The target is a DUF6894 domain-containing protein from Alphaproteobacteria.

Target sequence: MPLFRFEVRTPTHVMLTHGMELADHTAARVEAAKRIGTLLHDHAGEVWLDQEWQMDVTNETGLLLYVIQVNTMKSAATQGS

Starting antibody Fv, with the heavy and light chains each numbered sequentially: VH: EVQLVESGGGLVQPGGSLRLSCAASGFTLSNDYVHWVRQAPGKGLEWVASIRMGSGRTSYADSVKGRFTISADTSKNTAYLQMNSLRAEDTAVYYCARDWTIDQIYWGQGTLVTVSS VL: DIQMTQSPSSLSASVGDRVTITCRASQSVSDYLAWYQQKPGKAPKLLIYSPAPPQSGVPSRFSGSRSGTDFTLTISSLQPEDFATYYCQQALFIPLTFGQGTKVEIK

Co-folded model of the target and the binder:
């Protein structure tokens, strides 16, 4: 089965996920979405502090296959609070 | 045979410098993390630094930031830890570990660094 | 930073005993917790990395479990070769963090 690696980067730190063998690229995209969902659920405050998370999905040689970005932004009405 | 071999340890005076090597054989470091983890005599394991092979992204423990530099040379299949401004509390066995998949995490046998007057 | 609180710090047990070691993460590490065995003078040996099955060559008497942020390593019937120090480690976040270790000694 092909190997996929998932890594989430923020401006200040890295959240690692180790590599995983999955049946195909559809399974890899689904897994990536599930992992981002879990991180958002468990670390919702941090995504607001970091403002940007980027998950990269790579194959066994490090070739970038897929990206998920999560961005948060306060409007001008709330930036002083 | 799959191996990681640390080298470069030894006795050094406080304020001195030392460069550790972690040479991989039997596999190619390409999209792996390489970690340095240390263990002071009689103490637990402490993460020191990490490098993502390929991209070159690095991270450091607060206790070593500004003093230690992790690097890699993919043409030599080797990672390095440059340790500057060494202190007595840096005395430890230093392990390198390859972190590829859940079932392919390999550790070297360690190299001893002693910082003593 | 994520703190890993491991208990007990040491225990004494006899061959054949069931041994349980616990590790609590200060916040969620999802499934990414590893258990290592270390004998004096040797490098740590990976036993279990949740959610994967135990590593090849690891005896079936070793098992891991999770409840939220609490993780447990169980040795169902302790053998003479199991007397060692055990560490948990979270591997979701850099900086990576380890528990302080649990020394398992012969009674």
């Amino acid at each position: 089965m092909p190997l996929f690696r998932f890594e989430v980067r923020t401006p200040t730190h890295v959240m690692l996920t180790h590599g995983m063998e999955l049946a195909d690229h559809t399974a890899a995209r689904v897994e990536a979405a599930k992992r981002i969902g879990t991180l958002l659920h468990d670390h919702a405050g941090e995504v607001w502090l970091d403002q940007e998370w980027q998950m990269d999905v790579t194959n066994e040689t490090g070739l970038l296959l897929y990206v998920i970005q999560v961005n948060t932004m306060k409007s001008a009405a709330t930036q002083g609070s | 045979e799959v191996q990681l071999v640390e080298s470069g340890g030894g006795l050094v005076q406080p304020g001195g410098s030392l460069r550790l090597s972690c040479a991989a054989s039997g596999f190619t470091l390409s999209n792996d993390y390489v970690h340095w983890v240390r263990q002071a005599p009689g103490k637990g394991l402490e993460w020191v630094a990490s490098i993502r092979m390929g991209s070159g992204r690095t991270s450091y423990a607060d206790s070593v930031k500004g003093r230690f530099t992790i690097s890699a040379d993919t043409s030599k299949n080797t990672a390095y830890l440059q340790m500057n401004s060494l202190r007595a509390e840096d005395t430890a066995v230093y392990y390198c570990a390859r972190d590829w998949t859940i079932d392919q995490i390999y550790w070297g046998q360690g190299t001893l660094v002693t910082v003593s007057s | 930073d994520i703190q890993m609180t491991q208990s007990p710090s040491s225990l004494s047990a006899s061959v054949g005993d069931r041994v349980t070691i616990t590790c609590r993460a200060s916040q969620s590490v999802s499934d990414y917790l590893a258990w290592y065995q270390q004998k004096p003078g040797k490098a740590p040996k990976l036993l279990i990395y949740s959610p994967a099955p135990p590593q090849s060559g690891v005896p079936s008497r070793f098992s891991g479990s999770r409840s939220g942020t609490d993780f447990t390593l169980t040795i169902s019937s302790l053998q003479p070769e199991d007397f060692a120090t055990y560490y948990c480690q979270q591997a979701l976040f850099i900086p990576l963090t380890f528990g302080q270790g649990t020394k398992v000694e012969i009674k």

All structures and changes in binding described here come from computation, not from experiment.

Q: How do heavy T101A and light Y49W compare with the starting design?

A: The design ranks about the same, so the start remains the current lead. Heavy T101 rests against target G19, while the smaller alanine only grazes L3, H18 and G19. Light W49 keeps the tyrosine's packing against target H18 but loses its hydrogen bond. Heavy I102 gains a backbone hydrogen bond with target G19, which may offset these losses.

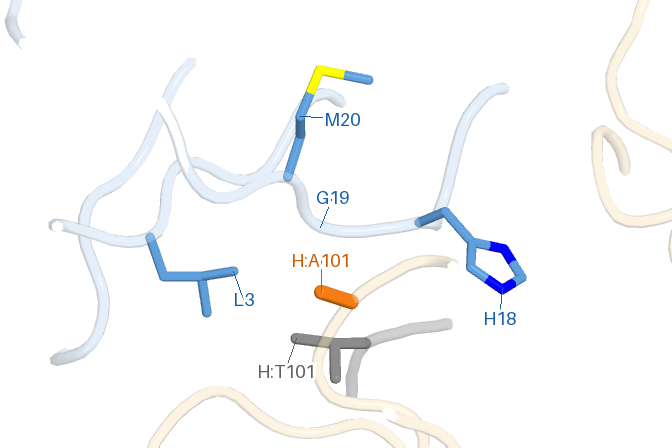
Heavy T101A is shown near target L3, H18, G19 and M20, with the old side chain gray, the new one orange and target residues blue. Dashes in these pictures mark polar contacts in a single prediction; the text goes by what most predictions agree on, which may be fewer bonds.

Q: What happens with light S30E and light I94L?

A: The pair is predicted to strengthen binding, and this design becomes the current lead. Light S30 scarcely reaches target T38 and D42; the longer glutamate lies against T38, although it brings a like charge near D42. Light L94 packs against target V14, giving up the isoleucine's backbone hydrogen bond to V14 and its contact with L16. Light Y32 also gains contact with target H18. The added packing may help, but neither mutation can be credited alone.

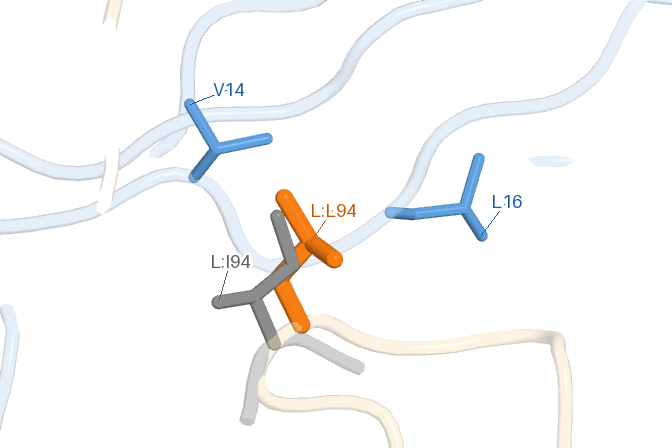
Light I94L is shown beside target V14 and L16.

Q: With those two mutations carried forward, what is the effect of heavy Y33F and light L94I?

A: The predicted effect is negative. Heavy Y33 hydrogen-bonds to target E7, and phenylalanine lacks the hydroxyl to do so. Light L94I restores the original residue beside target V14. The lost hydroxyl is a plausible cause, but the reversion may contribute, and the design cannot be placed reliably on the target.

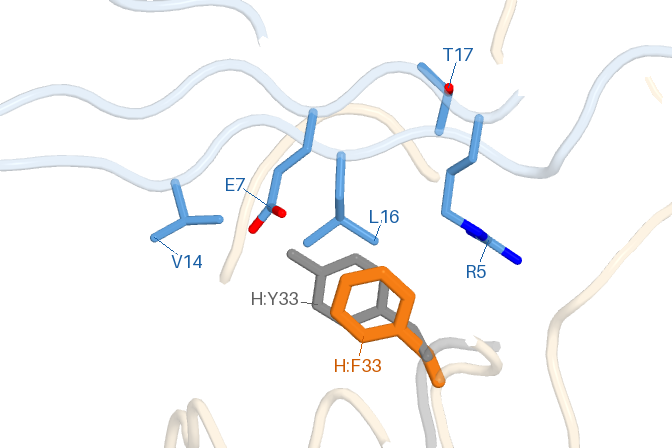
Heavy Y33F is shown with target R5, E7 and L16.

Q: How does a design with heavy W100S and heavy T101V fare?

A: It ranks far lower than the current lead. Heavy W100 lies against target L3 and E60 while its backbone hydrogen-bonds to R5, and heavy T101 meets target G19. The new binding geometry is uncertain, but serine is unlikely to replace the broad surface of an indole ring, and valine removes the threonine's hydroxyl.

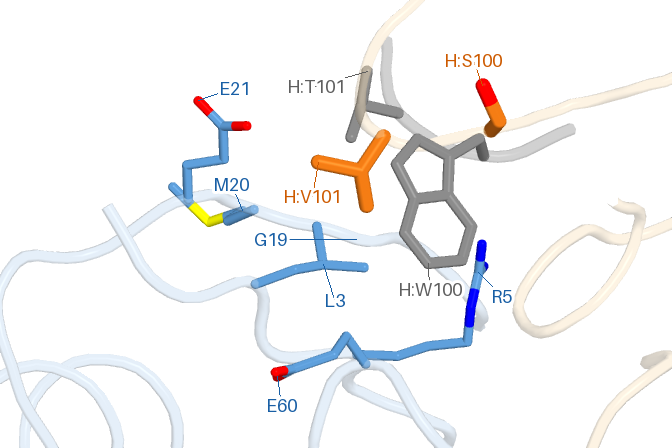
Heavy W100S and T101V are laid onto the earlier design's pose near target L3, R5, G19 and E60.

Q: What if heavy T101V is paired with heavy I105W?

A: The calculation disfavors this pair and finds no dependable pose. Valine is about the size of the threonine it replaces beside target G19, but is nonpolar. Heavy I105 has no stable contact with the target, so a bulky tryptophan there might act by disturbing the CDR-H3 loop. The contacts do not settle the cause.

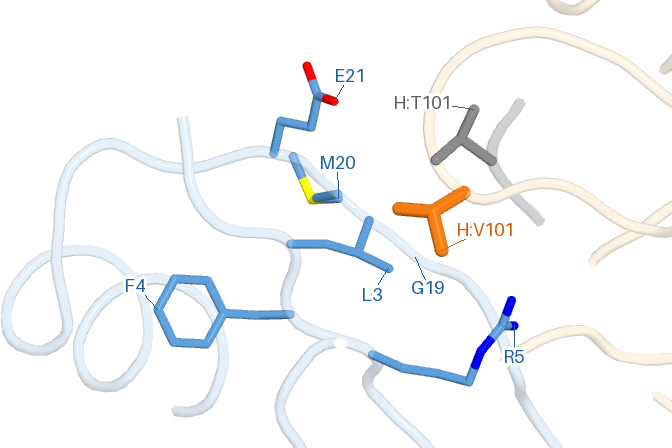
Heavy T101V is laid onto the earlier design's pose near target L3, G19 and M20.

Q: What do heavy Y33R and light Y32E do?

A: Together they are predicted to be tolerated, with no clear change in rank, and the current lead stays. Heavy R33 turns the tyrosine's hydrogen bond with target E7 into a salt bridge, hydrogen-bonds to the T17 backbone and lies against L16 and the like-charged R5. Light Y32 touches target H18 and hydrogen-bonds to R35, whereas glutamate only brushes them. Heavy R52 also loses a hydrogen bond to target T58. Gains and losses may cancel. Tyrosine and arginine can both donate a hydrogen bond to target E7, which phenylalanine cannot.

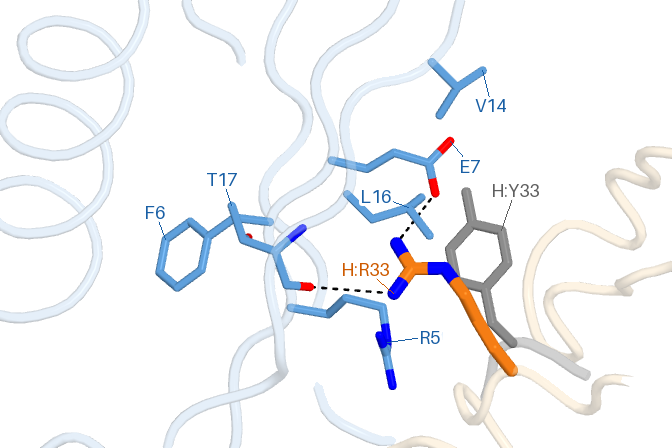
Heavy Y33R is shown with target R5, E7, L16 and T17.

Q: Where does a design with heavy N31H and light L92W rank?

A: It ranks much lower. Heavy N31 fits against target R5 and G62, hydrogen-bonds to T58 and the N59 backbone, and uses its own backbone to bond to R5. A histidine ring may not reproduce the geometry of that small amide. Light L92 only skims target M15, L16 and T17, and tryptophan adds considerable bulk there. Without a trustworthy pose, either could be responsible.

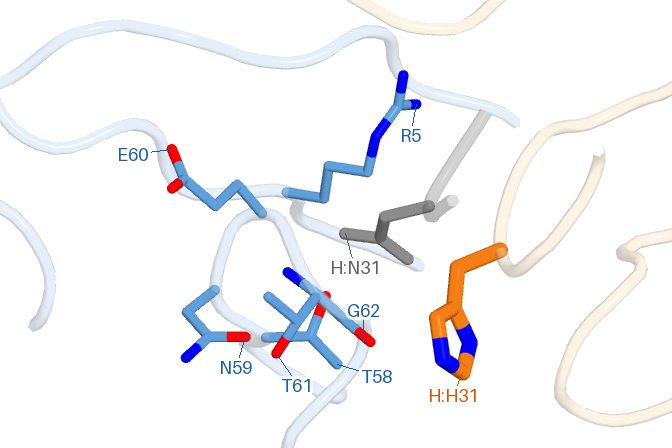
Heavy N31H is shown among target R5, T58, N59 and G62.

Q: How is binding expected to respond to heavy D99N and light F93W?

A: They are predicted to weaken it. Heavy D99 bonds to target R5 through its backbone, which asparagine could also do, though the negative charge is lost. Light F93 sits against target M15 and H43, where a larger ring may fit less well. The new contacts are unresolved, so both explanations are tentative.

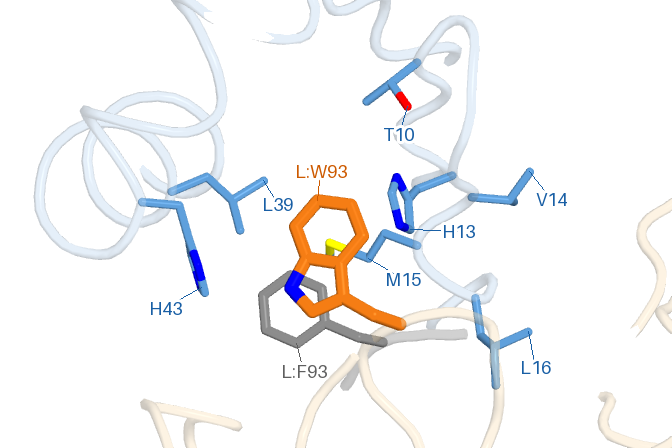
Light F93W is shown near target M15, L39 and H43.

Q: What comes of combining heavy N31H with light L92F?

A: This design ranks lower, and its placement is uncertain. Histidine again replaces the amide that bonds to target T58 and N59, while phenylalanine replaces the leucine near target M15, L16 and T17. The drop is smaller than with light L92W, which hints that the smaller ring is easier to accommodate. The cost of heavy N31H alone remains unknown.

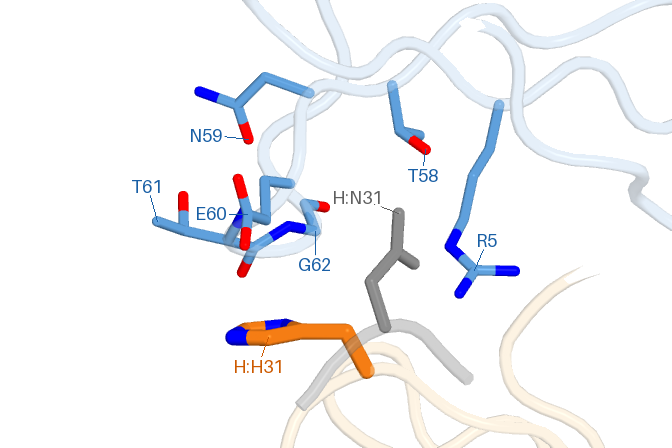
Heavy N31H is shown beside target R5, T58, N59 and E60.

Q: What is the outcome of heavy S30Q and light A91P?

A: The calculation strongly favors them, and this design becomes the current lead. Heavy S30 hydrogen-bonds to the backbone of target E60; glutamine instead lies against T61, and neighboring heavy N31 gains a backbone hydrogen bond with E60. Light A91 has no lasting target contact, and proline just reaches target T17, so it may act by stiffening CDR-L3. Heavy Y33 and T101 gain packing against target R5 and L3, respectively. Like charges also separate: heavy R52 from target R5, and light E30 from target D42. The interface seems to settle more closely as a whole, though the two mutations cannot be disentangled.

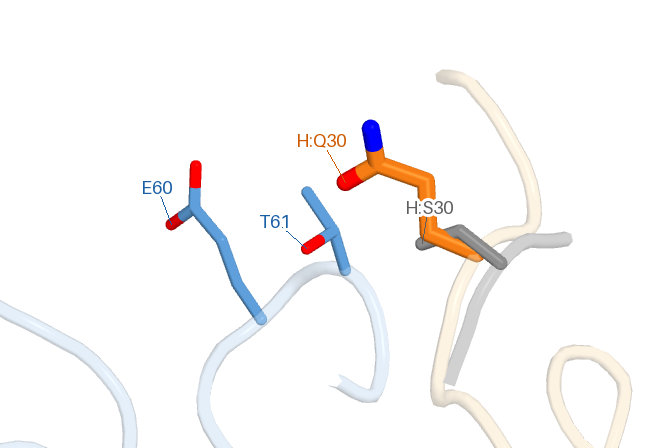
Heavy S30Q is shown next to target E60 and T61.

Q: On this new background, how do heavy N31Y and heavy T101S perform?

A: The predicted effect is strongly negative, and no convincing pose emerges. Heavy N31 now hydrogen-bonds to target R5, T58, N59 and E60, a snug arrangement that tyrosine probably cannot enter. Serine lacks the methyl group of heavy T101, which may reduce packing against target L3 and G19.

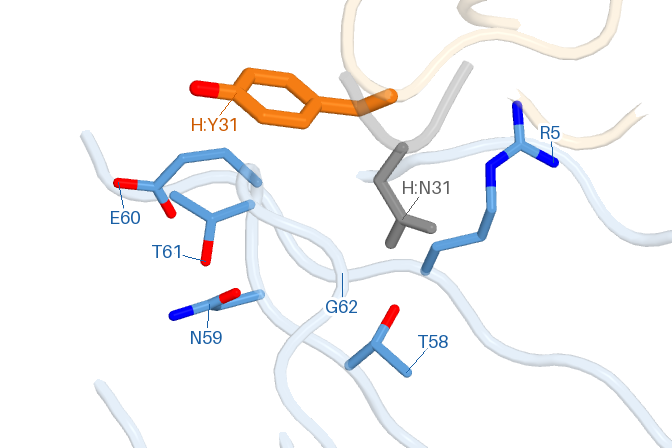
Heavy N31Y is shown with target R5, T58, N59 and E60.

Q: What follows from heavy W100S together with light Y32E?

A: The design falls far below the current lead in rank. It removes the heavy-chain tryptophan that covers target L3 and E60, and the light-chain tyrosine that both stacks against and hydrogen-bonds to target H18 and R35. The new contacts cannot be modelled with confidence. Light Y32E appeared earlier in a tolerated pair, so suspicion falls on heavy W100S, although the background and partner mutation differ.

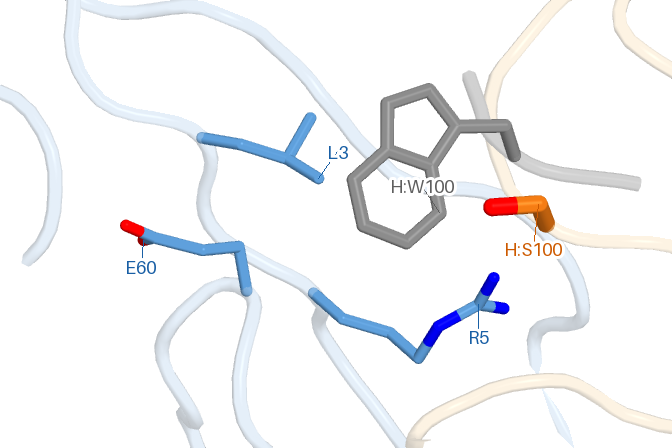
Heavy W100S is shown near target L3, R5 and E60.

Q: What about heavy N31D and light E30N?

A: They are predicted to weaken binding greatly. Heavy D31 keeps the backbone hydrogen bond to target R5 and touches T61 and G62, but loses the bonds to T58, N59 and E60. Aspartate matches asparagine in size yet has no side-chain hydrogen to donate, which may explain this. Light E30 forms a salt bridge with target R35 and rests against T38; the shorter, neutral asparagine loses the bridge and hardly reaches T38 or D42. Both losses probably matter.

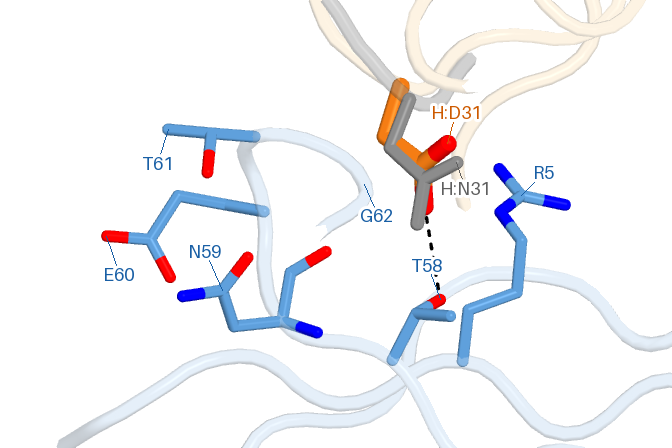
Heavy N31D is shown among target R5, T58, N59, E60 and T61.

Q: How does the calculation judge heavy W100N and light E30W?

A: It strongly disfavors them. Heavy N100 retains the backbone hydrogen bond to target R5 but not the packing against L3 and E60. Light W30 spreads over target M15, R35 and T38, at the expense of the salt bridge. Heavy N31 also loses its hydrogen bonds to target T58 and E60. Heavy T101 gains bonds to target R5 and G19, but these apparently do not compensate.

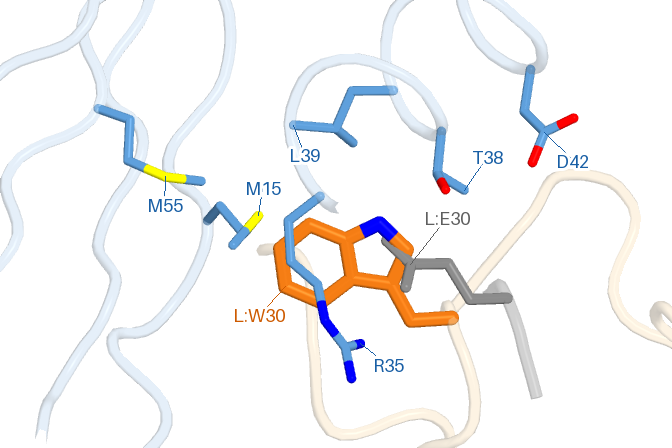
Light E30W is shown with target M15, R35 and T38.

Q: What is the result of heavy R57E and heavy T101Y?

A: The pair is predicted to be highly damaging. Heavy R57 forms a salt bridge with target E7 and lies along R9 and V14. Glutamate could relieve the like-charge pairing with R9, but would create another with E7. Tyrosine may also crowd the site where heavy T101 meets target L3 and G19. The pose is too uncertain to confirm either idea.

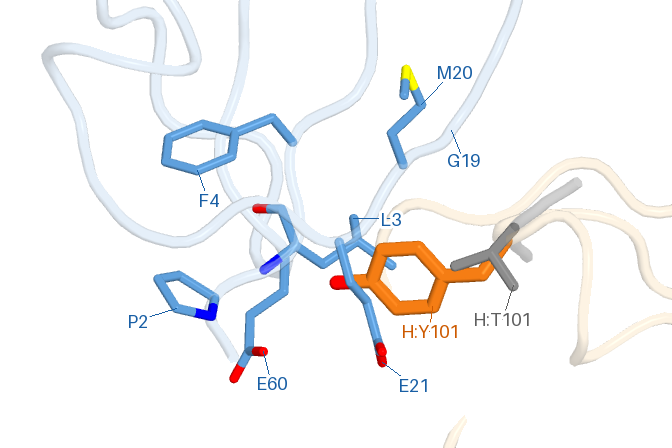
Heavy T101Y is laid onto the earlier design's pose near target L3, G19 and M20.

Q: Where do heavy Q30L and light F93K leave the design?

A: It ranks far lower, with no reliable placement on the target. Leucine replaces the polar glutamine beside target T61. Light F93 nestles among target M15, L16, L39 and H43, a largely nonpolar patch that probably suits an aromatic ring better than a charged lysine.

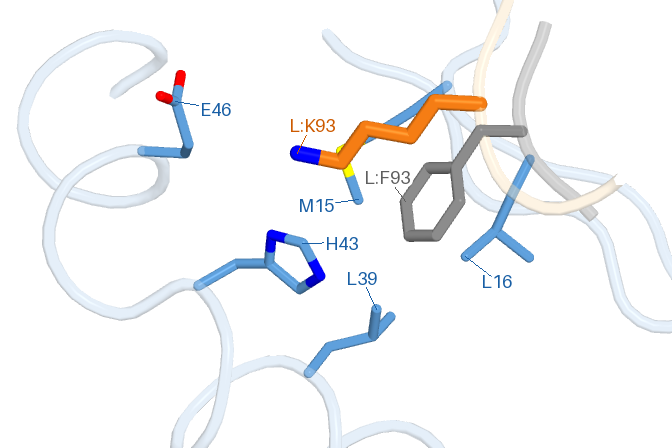
Light F93K is laid onto the earlier design's pose among target M15, L16, L39 and H43.

Q: How do light S28R and light Y32W affect the design?

A: Their predicted effect is large and negative. Light R28 keeps the backbone hydrogen bond to target H43 but loses the serine's bond to D42, and forms no salt bridge despite its opposite charge. Light W32 leaves target H18 and R35 for V8, M15 and L16. The whole pose shifts, costing heavy N31 its backbone bond with target E60 and heavy T101 its contact with L3. The larger side chains seem not to fit the previous orientation.

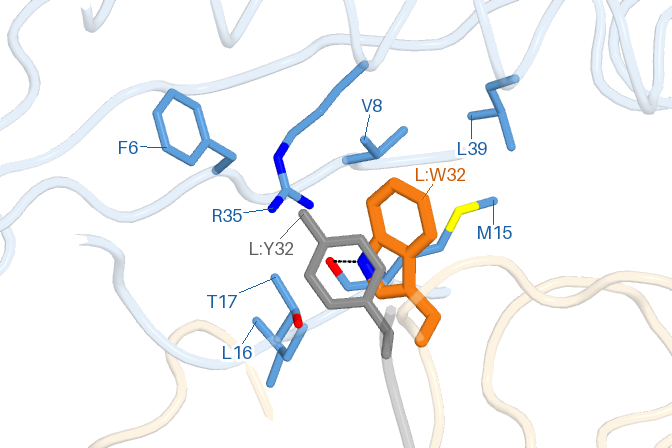
Light Y32W is shown near target V8, M15, L16 and R35, with the old binder laid onto the new pose.

Q: What do heavy N31G and heavy R52S bring?

A: The design ranks much lower. Glycine removes the amide that bonds to target T58 and N59, and serine removes the arginine's salt bridge and packing with target E7. Losing polar anchors at both sites is a likely explanation, though the new contacts cannot be established.

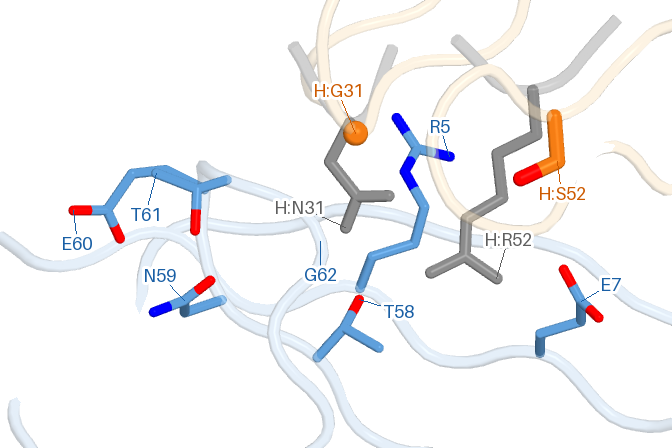
Heavy N31G and R52S are shown with target R5, E7, T58 and N59.

The best design overall carries heavy S30Q with light S30E, A91P and I94L. It ranks far higher than the start, and its predicted interface is moderately confident.

Final sequence: VH: EVQLVESGGGLVQPGGSLRLSCAASGFTLQNDYVHWVRQAPGKGLEWVASIRMGSGRTSYADSVKGRFTISADTSKNTAYLQMNSLRAEDTAVYYCARDWTIDQIYWGQGTLVTVSS VL: DIQMTQSPSSLSASVGDRVTITCRASQSVEDYLAWYQQKPGKAPKLLIYSPAPPQSGVPSRFSGSRSGTDFTLTISSLQPEDFATYYCQQPLFLPLTFGQGTKVEIK

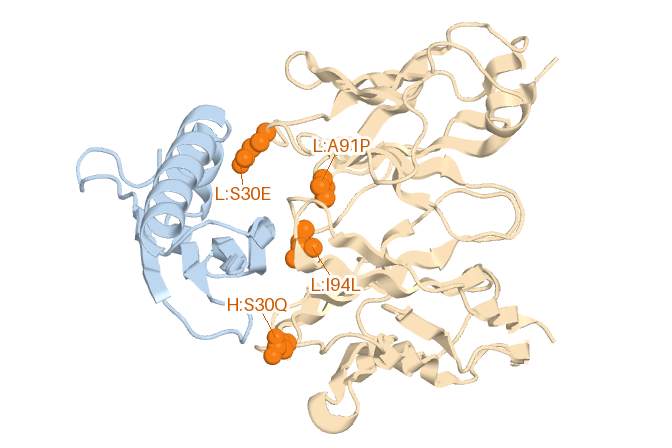
The final complex is shown with the target pale blue, the binder pale orange and the side chains that differ from the start as orange spheres.

Because the mutations come in pairs, preferences at single positions are inferences. On the heavy chain, the predictions favor a small, neutral amide at 31 for the target's T58 to G62 region, with glutamine at 30 beside T61. They favor a hydrogen-bond donor at heavy 33 and arginines at heavy 52 and 57 around target E7. Heavy 100 appears to need a large aromatic against target L3 and E60, with a small residue such as threonine at heavy 101.

On the light chain, the predictions favor serine at 28 for target D42, glutamate at 30 for R35 and tyrosine at 32 for H18 and R35. Proline at light 91 accompanies a nonpolar run of leucine, phenylalanine and leucine at 92 to 94, which covers the target's V14 to H18 strand and reaches L39 and H43. The changes to avoid, by these predictions, are replacing heavy N31, shrinking heavy W100, removing partners of target E7 or R35, putting a charge at light 93 and adding larger rings at heavy 101 or light 32, 92 and 93.